Side-chain substitutions in a minibinder against a bacterial heme-binding protein

The starting design was a 63-residue minibinder that laid two helices against a bacterial heme-binding protein.

Target: MIRSIVLSASLLAATAVSAQDLPTAPYLPLDMAQKAAQAALDACAAEGYAVSVAVVERSGATKVLVKADNSGPHTTGSSIGKAFTSASLGRDTAGLANFIGENPQNDGLRDMDSRLVIQAGGLPVRIGGVLVAGIGVGGAPSGDIDATCARAGLDAIGAE

Starting design: MEYKDLTKEEIKKLPKENFEKVKDAFEEAYLKAMAEIEEDDTEEEKNKKIDARFLKALEELFN

Co-folded model of the target and the binder:
């Protein structure tokens, strides 16, 4: 009589399928966030501008904040807010400001969360098409210059 | 309520879970807009496509 059948069934069902599959999402590692923030800071400094740079996670948590010595005190809040806005809404803050300007019925979007700062100088951080963070710069003479500095930060880490 | 009629006051009264819905709707809208971008679109043309998708997303979410 063949007794080899006994091994087949009982051990497989109990182990692999306990359904411990939690949702996952990629995140921006600290070393990449620091590199992006420093490169943005350096890009503005090379043009003579003292700024703050923030990197904010998709969750809204501040991951990096760097403040140049001569930047105004308001730049920490503005850089965090611009980064938070781009991390949350997935778009550059200049584009969001223009969207509201072209569609003034949507002005209430500015107030959906108290952390939103819809002023130029924030960019989404996308890696492989995935939105993982926002970067924000505050303290250059214009928000367009802030955004140029933020772009240099993204370029330093190969972000889109 | 039509989304066109939302004011700052009305949006402030929305529950916080609606902000999470806007985050998701805008990401979906952005990705749809990117799929519509032509290789020789100007920045203005790209922004128009993104804006159109954002407007549609808000309309669907609040109407």
């Amino acid at each position: 009589m063949i007794r080899s059948i006994v091994l087949s069934a009982s051990l497989l069902a109990a182990t692999a399928v306990s359904a411990q599959d939690l949702p996952t999402a990629p995140y921006l590692p600290l070393d990449m966030a620091q590199k992006a923030a420093q490169a943005a800071l350096d890009a503005c400094a090379a043009e003579g501008y003292a700024v703050s740079v923030a990197v904010v996670e998709r969750s809204g948590a501040t991951k990096v904040l760097v403040k140049a010595d001569n930047s105004g005190p308001h730049t920490t809040g503005s850089s965090i807010g611009k980064a938070f806005t781009s991390a949350s809404l997935g778009r550059d803050t200049a584009g969001l400001a223009n969207f509201i300007g072209e569609n003034p019925q949507n002005d209430g979007l500015r107030d959906m969360d108290s952390r939103l700062v819809i002023q130029a100088g924030g960019l989404p951080v996308r890696i492989g098409g995935v939105l993982v963070a926002g970067i924000g710069v505050g303290g250059a003479p214009s928000g367009d210059i802030d955004a140029t500095c933020a772009r240099a930060g993204l370029d330093a880490i190969g972000a889109e | 309520m039509e989304y066109k009629d939302l004011t700052k006051e009305e949006i402030k009264k929305l529950p916080k879970e609606n902000f999470e819905k806007v985050k998701d709707a805008f990401e979906e809208a952005y990705l749809k807009a990117m799929a519509e971008i032509e290789e020789d679109d100007t920045e203005e043309e790209k922004n128009k496509k993104i804006d159109a998708r954002f407007l549609k997303a808000l309309e669907e979410l609040f109407n």

Binder Phe19, Phe26, Phe54 and Leu58 covered a largely hydrophobic surface that included target Phe84, Leu89, Leu96, Phe99 and Leu109. Around them, binder Lys8, Glu27 and Asp51 formed salt bridges with target Asp107, Arg126 and Arg91, respectively. All structures and binding outcomes here were computed, not measured. Each variant made one substitution in the binder and was compared with the reference, the best design up to that point.

Changing phenylalanine 26 to histidine sent predicted binding sharply downward. Phe26, in the first helix, had rested on target Leu89 and Leu109, and the variant could not be placed on the target with confidence. A smaller, more polar ring is probably a poor partner for these leucines.

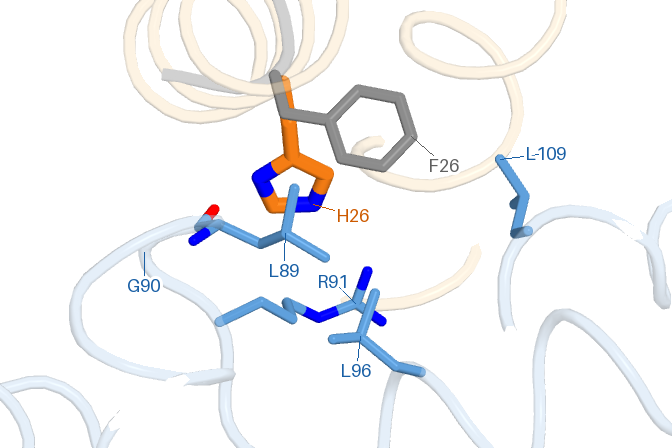
Phenylalanine 26 to histidine near target Leu89 and Leu109, with the old side chain gray, the new one orange and target residues blue. Dashes in these pictures mark polar contacts in a single prediction; a bond that most other predictions lack is treated as absent in the text.

The predicted affinity with lysine 8 changed to methionine roughly equaled that of the reference. Lys8, early in the first helix, had touched target Asp107, Gly108 and Asp111, whereas methionine made no lasting contact. The salt bridge to Asp107 was apparently dispensable, as exposed ion pairs often are.

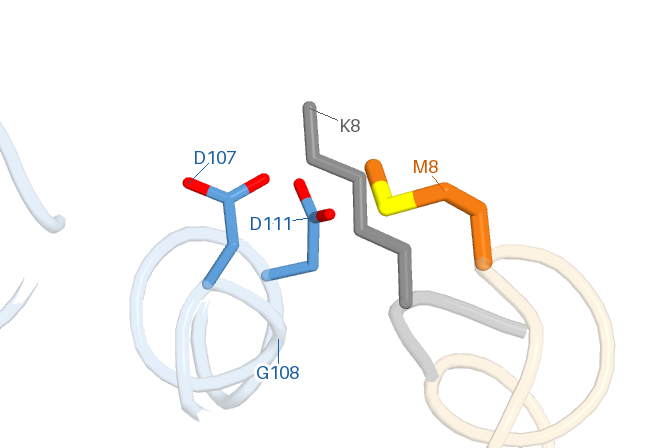
Lysine 8 to methionine, with target Asp107, Gly108 and Asp111.

Aspartate 51 to isoleucine was a large setback for modelled binding. From the second helix, Asp51 had paired with target Arg91 and leaned on Phe99. Isoleucine gave no reliable complex, possibly because it left the arginine without a countercharge.

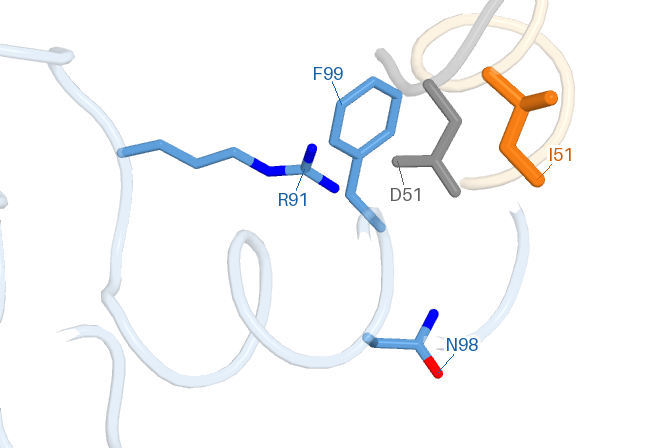
Aspartate 51 to isoleucine, laid onto the earlier pose, with target Arg91, Asn98 and Phe99.

Relative to the reference, leucine 55 to glutamine made the predicted interaction stronger. Leu55, in the second helix, had lain against target Phe99 and Asn103. Glutamine kept the Phe99 contact and hydrogen-bonded to target Asn106, suggesting that a polar side chain suits this border with a polar loop. This variant became the reference.

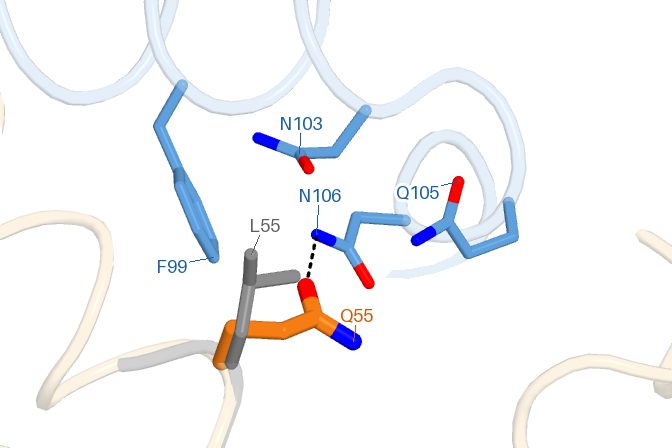
Leucine 55 to glutamine, with target Phe99, Asn103, Gln105 and Asn106.

Lysine 23 to phenylalanine was predicted to impair binding severely. Lys23, in the first helix, had touched target Ser88 and hydrogen-bonded to the backbone of Arg58, despite the like charge nearby. No dependable pose emerged with phenylalanine, whose rigid, nonpolar ring may fit badly in these polar surroundings.

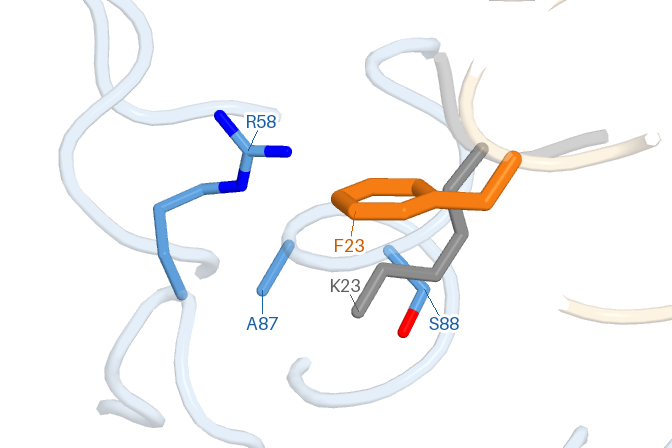
Lysine 23 to phenylalanine, with target Arg58, Ala87 and Ser88.

Our calculations indicated that leucine 58 to phenylalanine strongly disfavored complex formation. Leu58, late in the second helix, had nestled against target Phe99 and Leu109, and the variant had no convincing placement. Both side chains are hydrophobic, so size or shape was the likely problem.

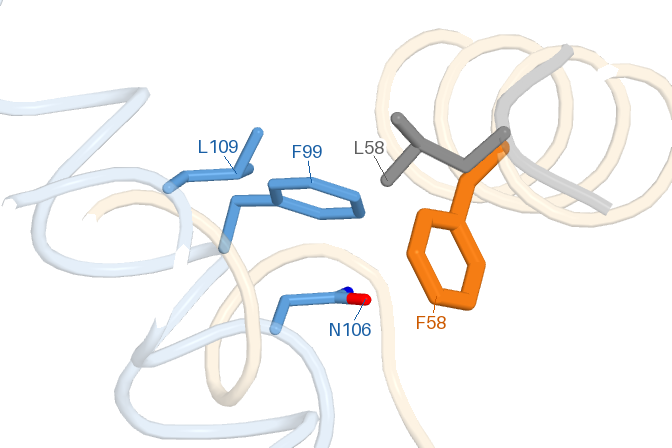
Leucine 58 to phenylalanine, laid onto the earlier pose, with target Phe99, Asn106 and Leu109.

With phenylalanine 19 changed to tyrosine, computed binding moved downward. Phe19, in the first helix, had contacted target Phe84, Ser88, Leu89, Asp113 and Leu116. Tyrosine gained a hydrogen bond to Ser88 and a contact with Met112 but lost both leucines. The new bond apparently did not repay the disturbed hydrophobic packing.

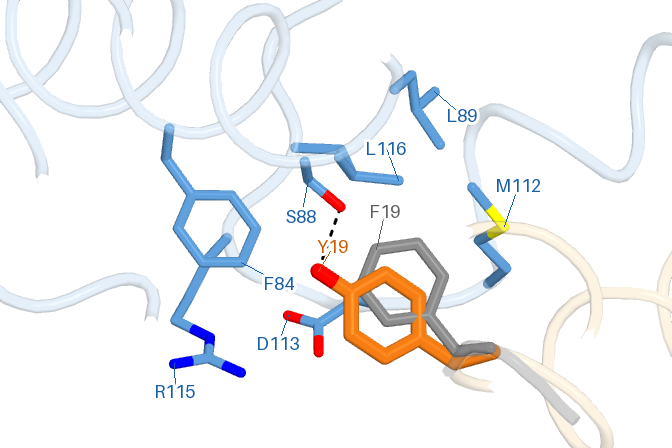
Phenylalanine 19 to tyrosine, with target Phe84, Ser88, Leu89, Met112, Asp113 and Leu116.

The affinity predicted for phenylalanine 19 to threonine trailed far behind that of the reference. The variant yielded no trustworthy complex, and threonine is probably too small and polar to span target Phe84, Leu89 and Leu116. Together with the tyrosine result, this suggested a site that prefers a large, wholly nonpolar ring.

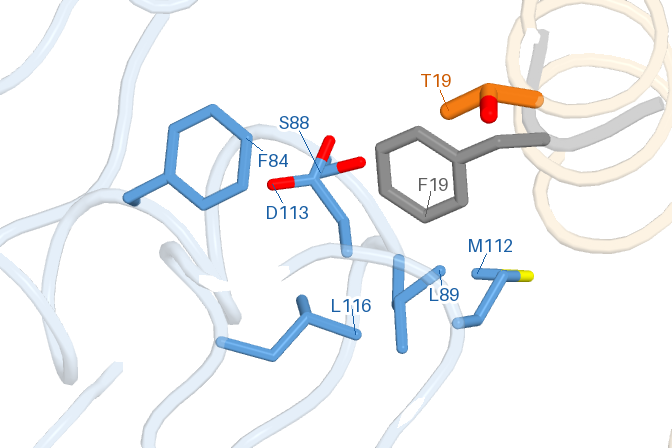
Phenylalanine 19 to threonine, with target Phe84, Ser88, Leu89 and Leu116.

Aspartate 51 to phenylalanine was a major predicted setback. The substitution removed a negative charge near target Glu102 and offered an aromatic partner for Phe99, but it also gave up the salt bridge to Arg91. The binder's position became uncertain.

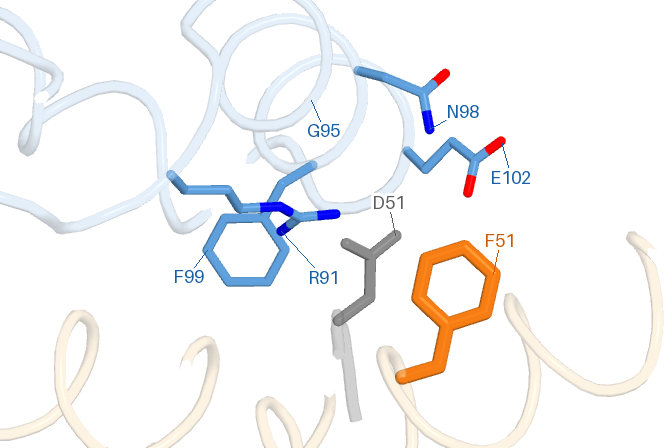
Aspartate 51 to phenylalanine, laid onto the earlier pose, with target Arg91, Phe99 and Glu102.

Compared with the reference, aspartate 51 to tyrosine made the modelled interaction much weaker. Again there was no credible pose, so a hydroxyl did not stand in for the carboxylate facing target Arg91. Isoleucine, phenylalanine and tyrosine are all uncharged and larger than aspartate, so lost charge, added bulk or both could be responsible.

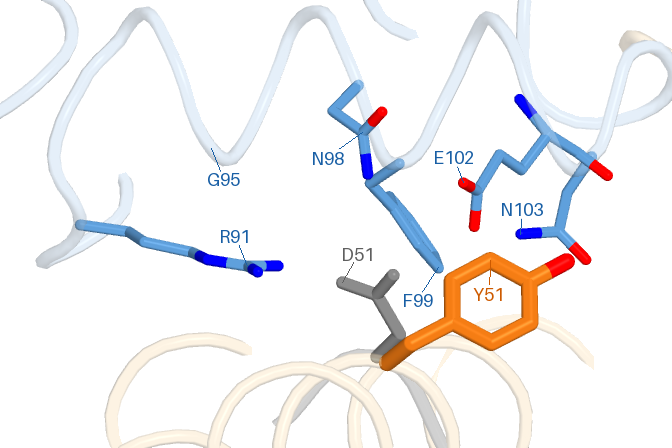
Aspartate 51 to tyrosine, laid onto the earlier pose, with target Arg91, Phe99 and Glu102.

Proline 15 to phenylalanine was expected to improve binding greatly. Pro15, in the first helix, had made no consistent contact, whereas phenylalanine reached target Gly108, Leu109 and Met112. The ring probably covered unused hydrophobic surface, with glycine allowing a close approach, and removing proline may also have steadied the helix. Binder Ile11 moved from target Gly108 to Gln105, while the Lys8 salt bridge and the Phe19 contact with target Leu116 lapsed. This variant became the reference.

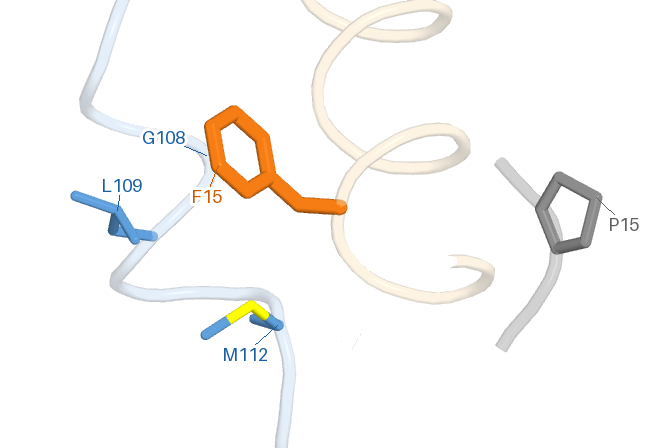
Proline 15 to phenylalanine, with the old binder laid onto the new pose, beside target Gly108, Leu109 and Met112.

The calculations indicated that glutamate 20 to aspartate was about neutral toward complex formation. Neither side chain at this first-helix position engaged the target steadily, and the charge was conserved. Glu20 stayed.

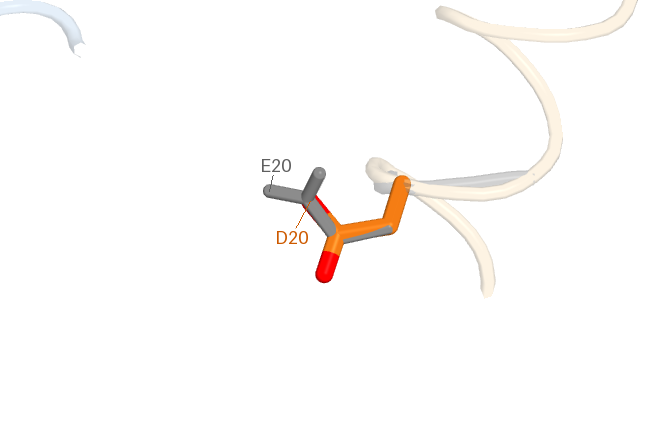
Glutamate 20 to aspartate, with no target residue close enough to be drawn.

Changing phenylalanine 54 to tyrosine moved predicted binding in no clear direction. Either ring, projecting from the second helix, lay against target Arg91, Leu96 and Phe99. Unlike position 19, this site seemed to accommodate a hydroxyl with its packing intact. Phe54 was retained.

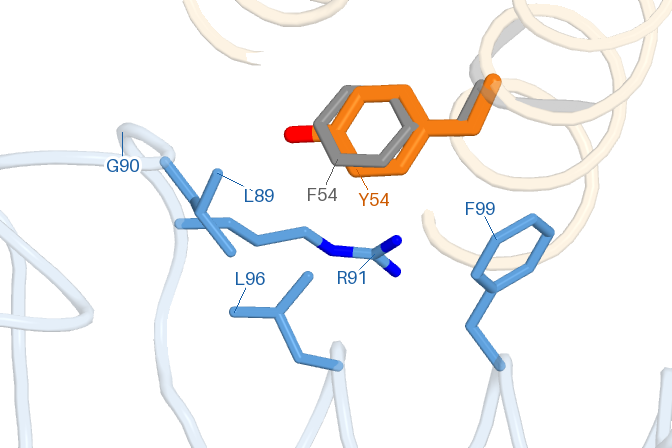
Phenylalanine 54 to tyrosine, with target Arg91, Leu96 and Phe99.

The computed affinity with isoleucine 11 changed to arginine exceeded that of the reference. Ile11, in the first helix, had only rested on target Gln105. Arginine kept that contact, hydrogen-bonded to the Gln105 backbone and formed a salt bridge with Asp107. Binder Lys4 and Gln55 also engaged Gln105, although Tyr3 lost a backbone hydrogen bond to it. A long, positive side chain plausibly suited this polar, acidic patch, and the variant became the reference.

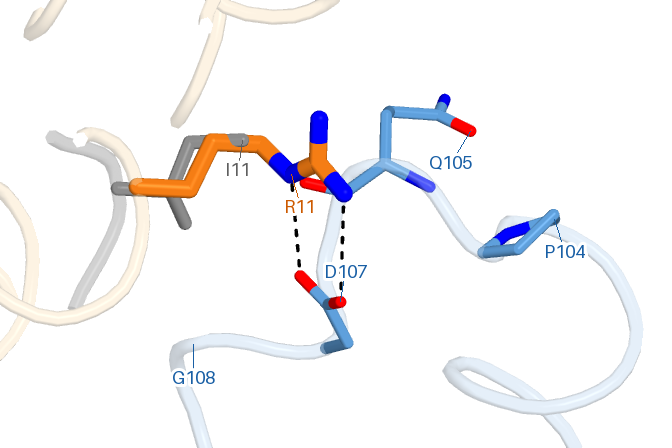
Isoleucine 11 to arginine, with target Pro104, Gln105, Asp107 and Gly108.

Tyrosine 30 to glutamine was a neutral change in the predictions. Tyr30, late in the first helix, had leaned on target Arg126, whereas glutamine only grazed Gly90, Arg91 and Arg126. Binder Glu27 switched its salt bridge from target Arg126 to Arg58. This edge of the interface seemed adaptable, and Tyr30 stayed.

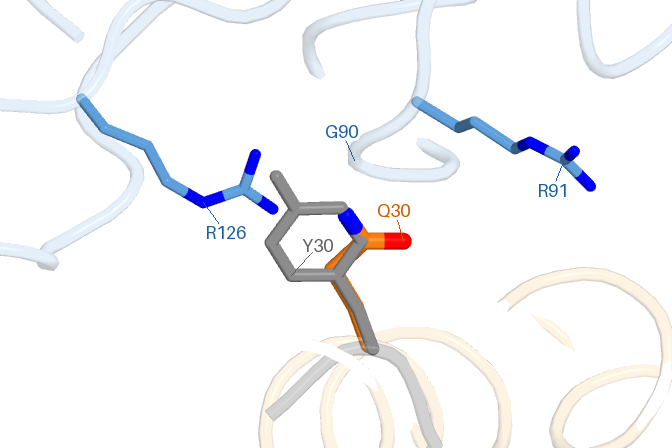
Tyrosine 30 to glutamine, with target Gly90, Arg91 and Arg126.

Against the reference, lysine 23 to arginine left the predicted interaction essentially as strong as before. Arginine kept the contact with target Ser88, although it brought its positive charge close to Arg58. Given the phenylalanine result, a flexible, polar side chain seemed to be what suited this position. Lys23 was kept.

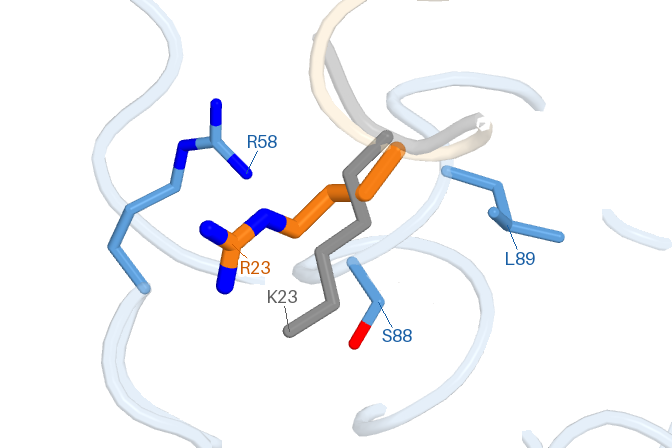
Lysine 23 to arginine, with target Arg58, Ser88 and Leu89.

Glutamine 55 to serine probably made little difference to modelled binding. Gln55 had touched target Phe99 and hydrogen-bonded to Gln105 and Asn106, while serine merely brushed Phe99 and Asn103. Binder Phe15 gained a contact with target Asn106. The earlier gain over leucine may therefore have owed more to polarity than to particular hydrogen bonds, although the binder had changed in between. Gln55 remained.

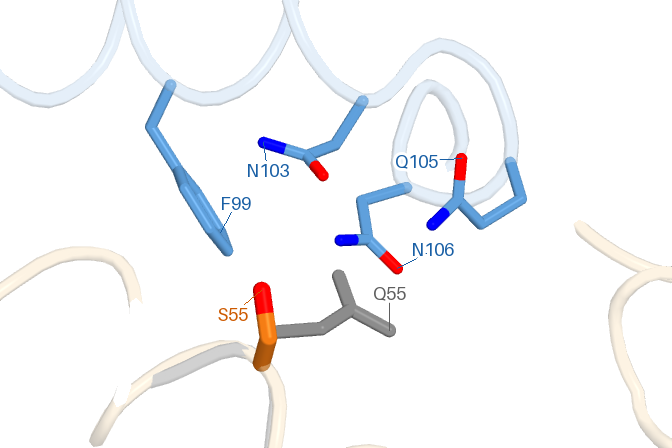
Glutamine 55 to serine, with target Phe99, Asn103, Gln105 and Asn106.

By our calculations, lysine 4 to serine neither favored nor disfavored the complex appreciably. Both residues touched target Gln105 from the binder's N-terminal loop, so lysine's length and charge appeared unnecessary there. The reference was unchanged.

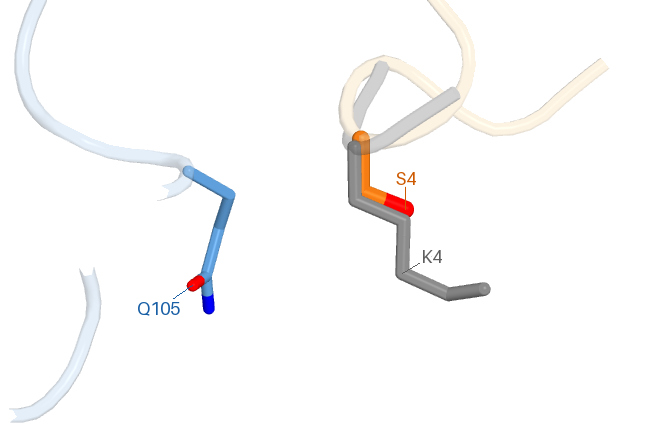
Lysine 4 to serine, with target Gln105.

The best design overall combined leucine 55 to glutamine, proline 15 to phenylalanine and isoleucine 11 to arginine. Its interface was modelled with confidence, and it was predicted to bind far better than the starting design.

Final design: MEYKDLTKEERKKLFKENFEKVKDAFEEAYLKAMAEIEEDDTEEEKNKKIDARFQKALEELFN

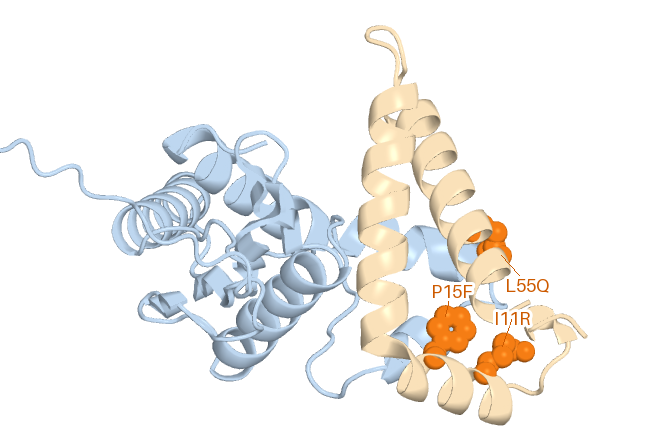
The whole final complex, with the target pale blue, the binder pale orange and side chains that differ from the start as orange spheres.

For this target, the predictions favored a closely fitted hydrophobic center: binder Phe15 over target Gly108, Leu109 and Met112, Phe19 against Phe84 and Leu116, Phe26 against Leu89 and Leu109, and Leu58 beside Phe99. Either phenylalanine or tyrosine served at binder position 54. Around that center, they favored binder Asp51 facing target Arg91, binder Arg11 reaching target Gln105 and Asp107, a polar residue at 55, and lysine or arginine at 23. Binder positions 4, 8, 20 and 30 tolerated the substitutions tried. The predictions argued against smaller or more polar replacements at 19 and 26, phenylalanine at 23 or 58, and bulky, uncharged side chains at 51.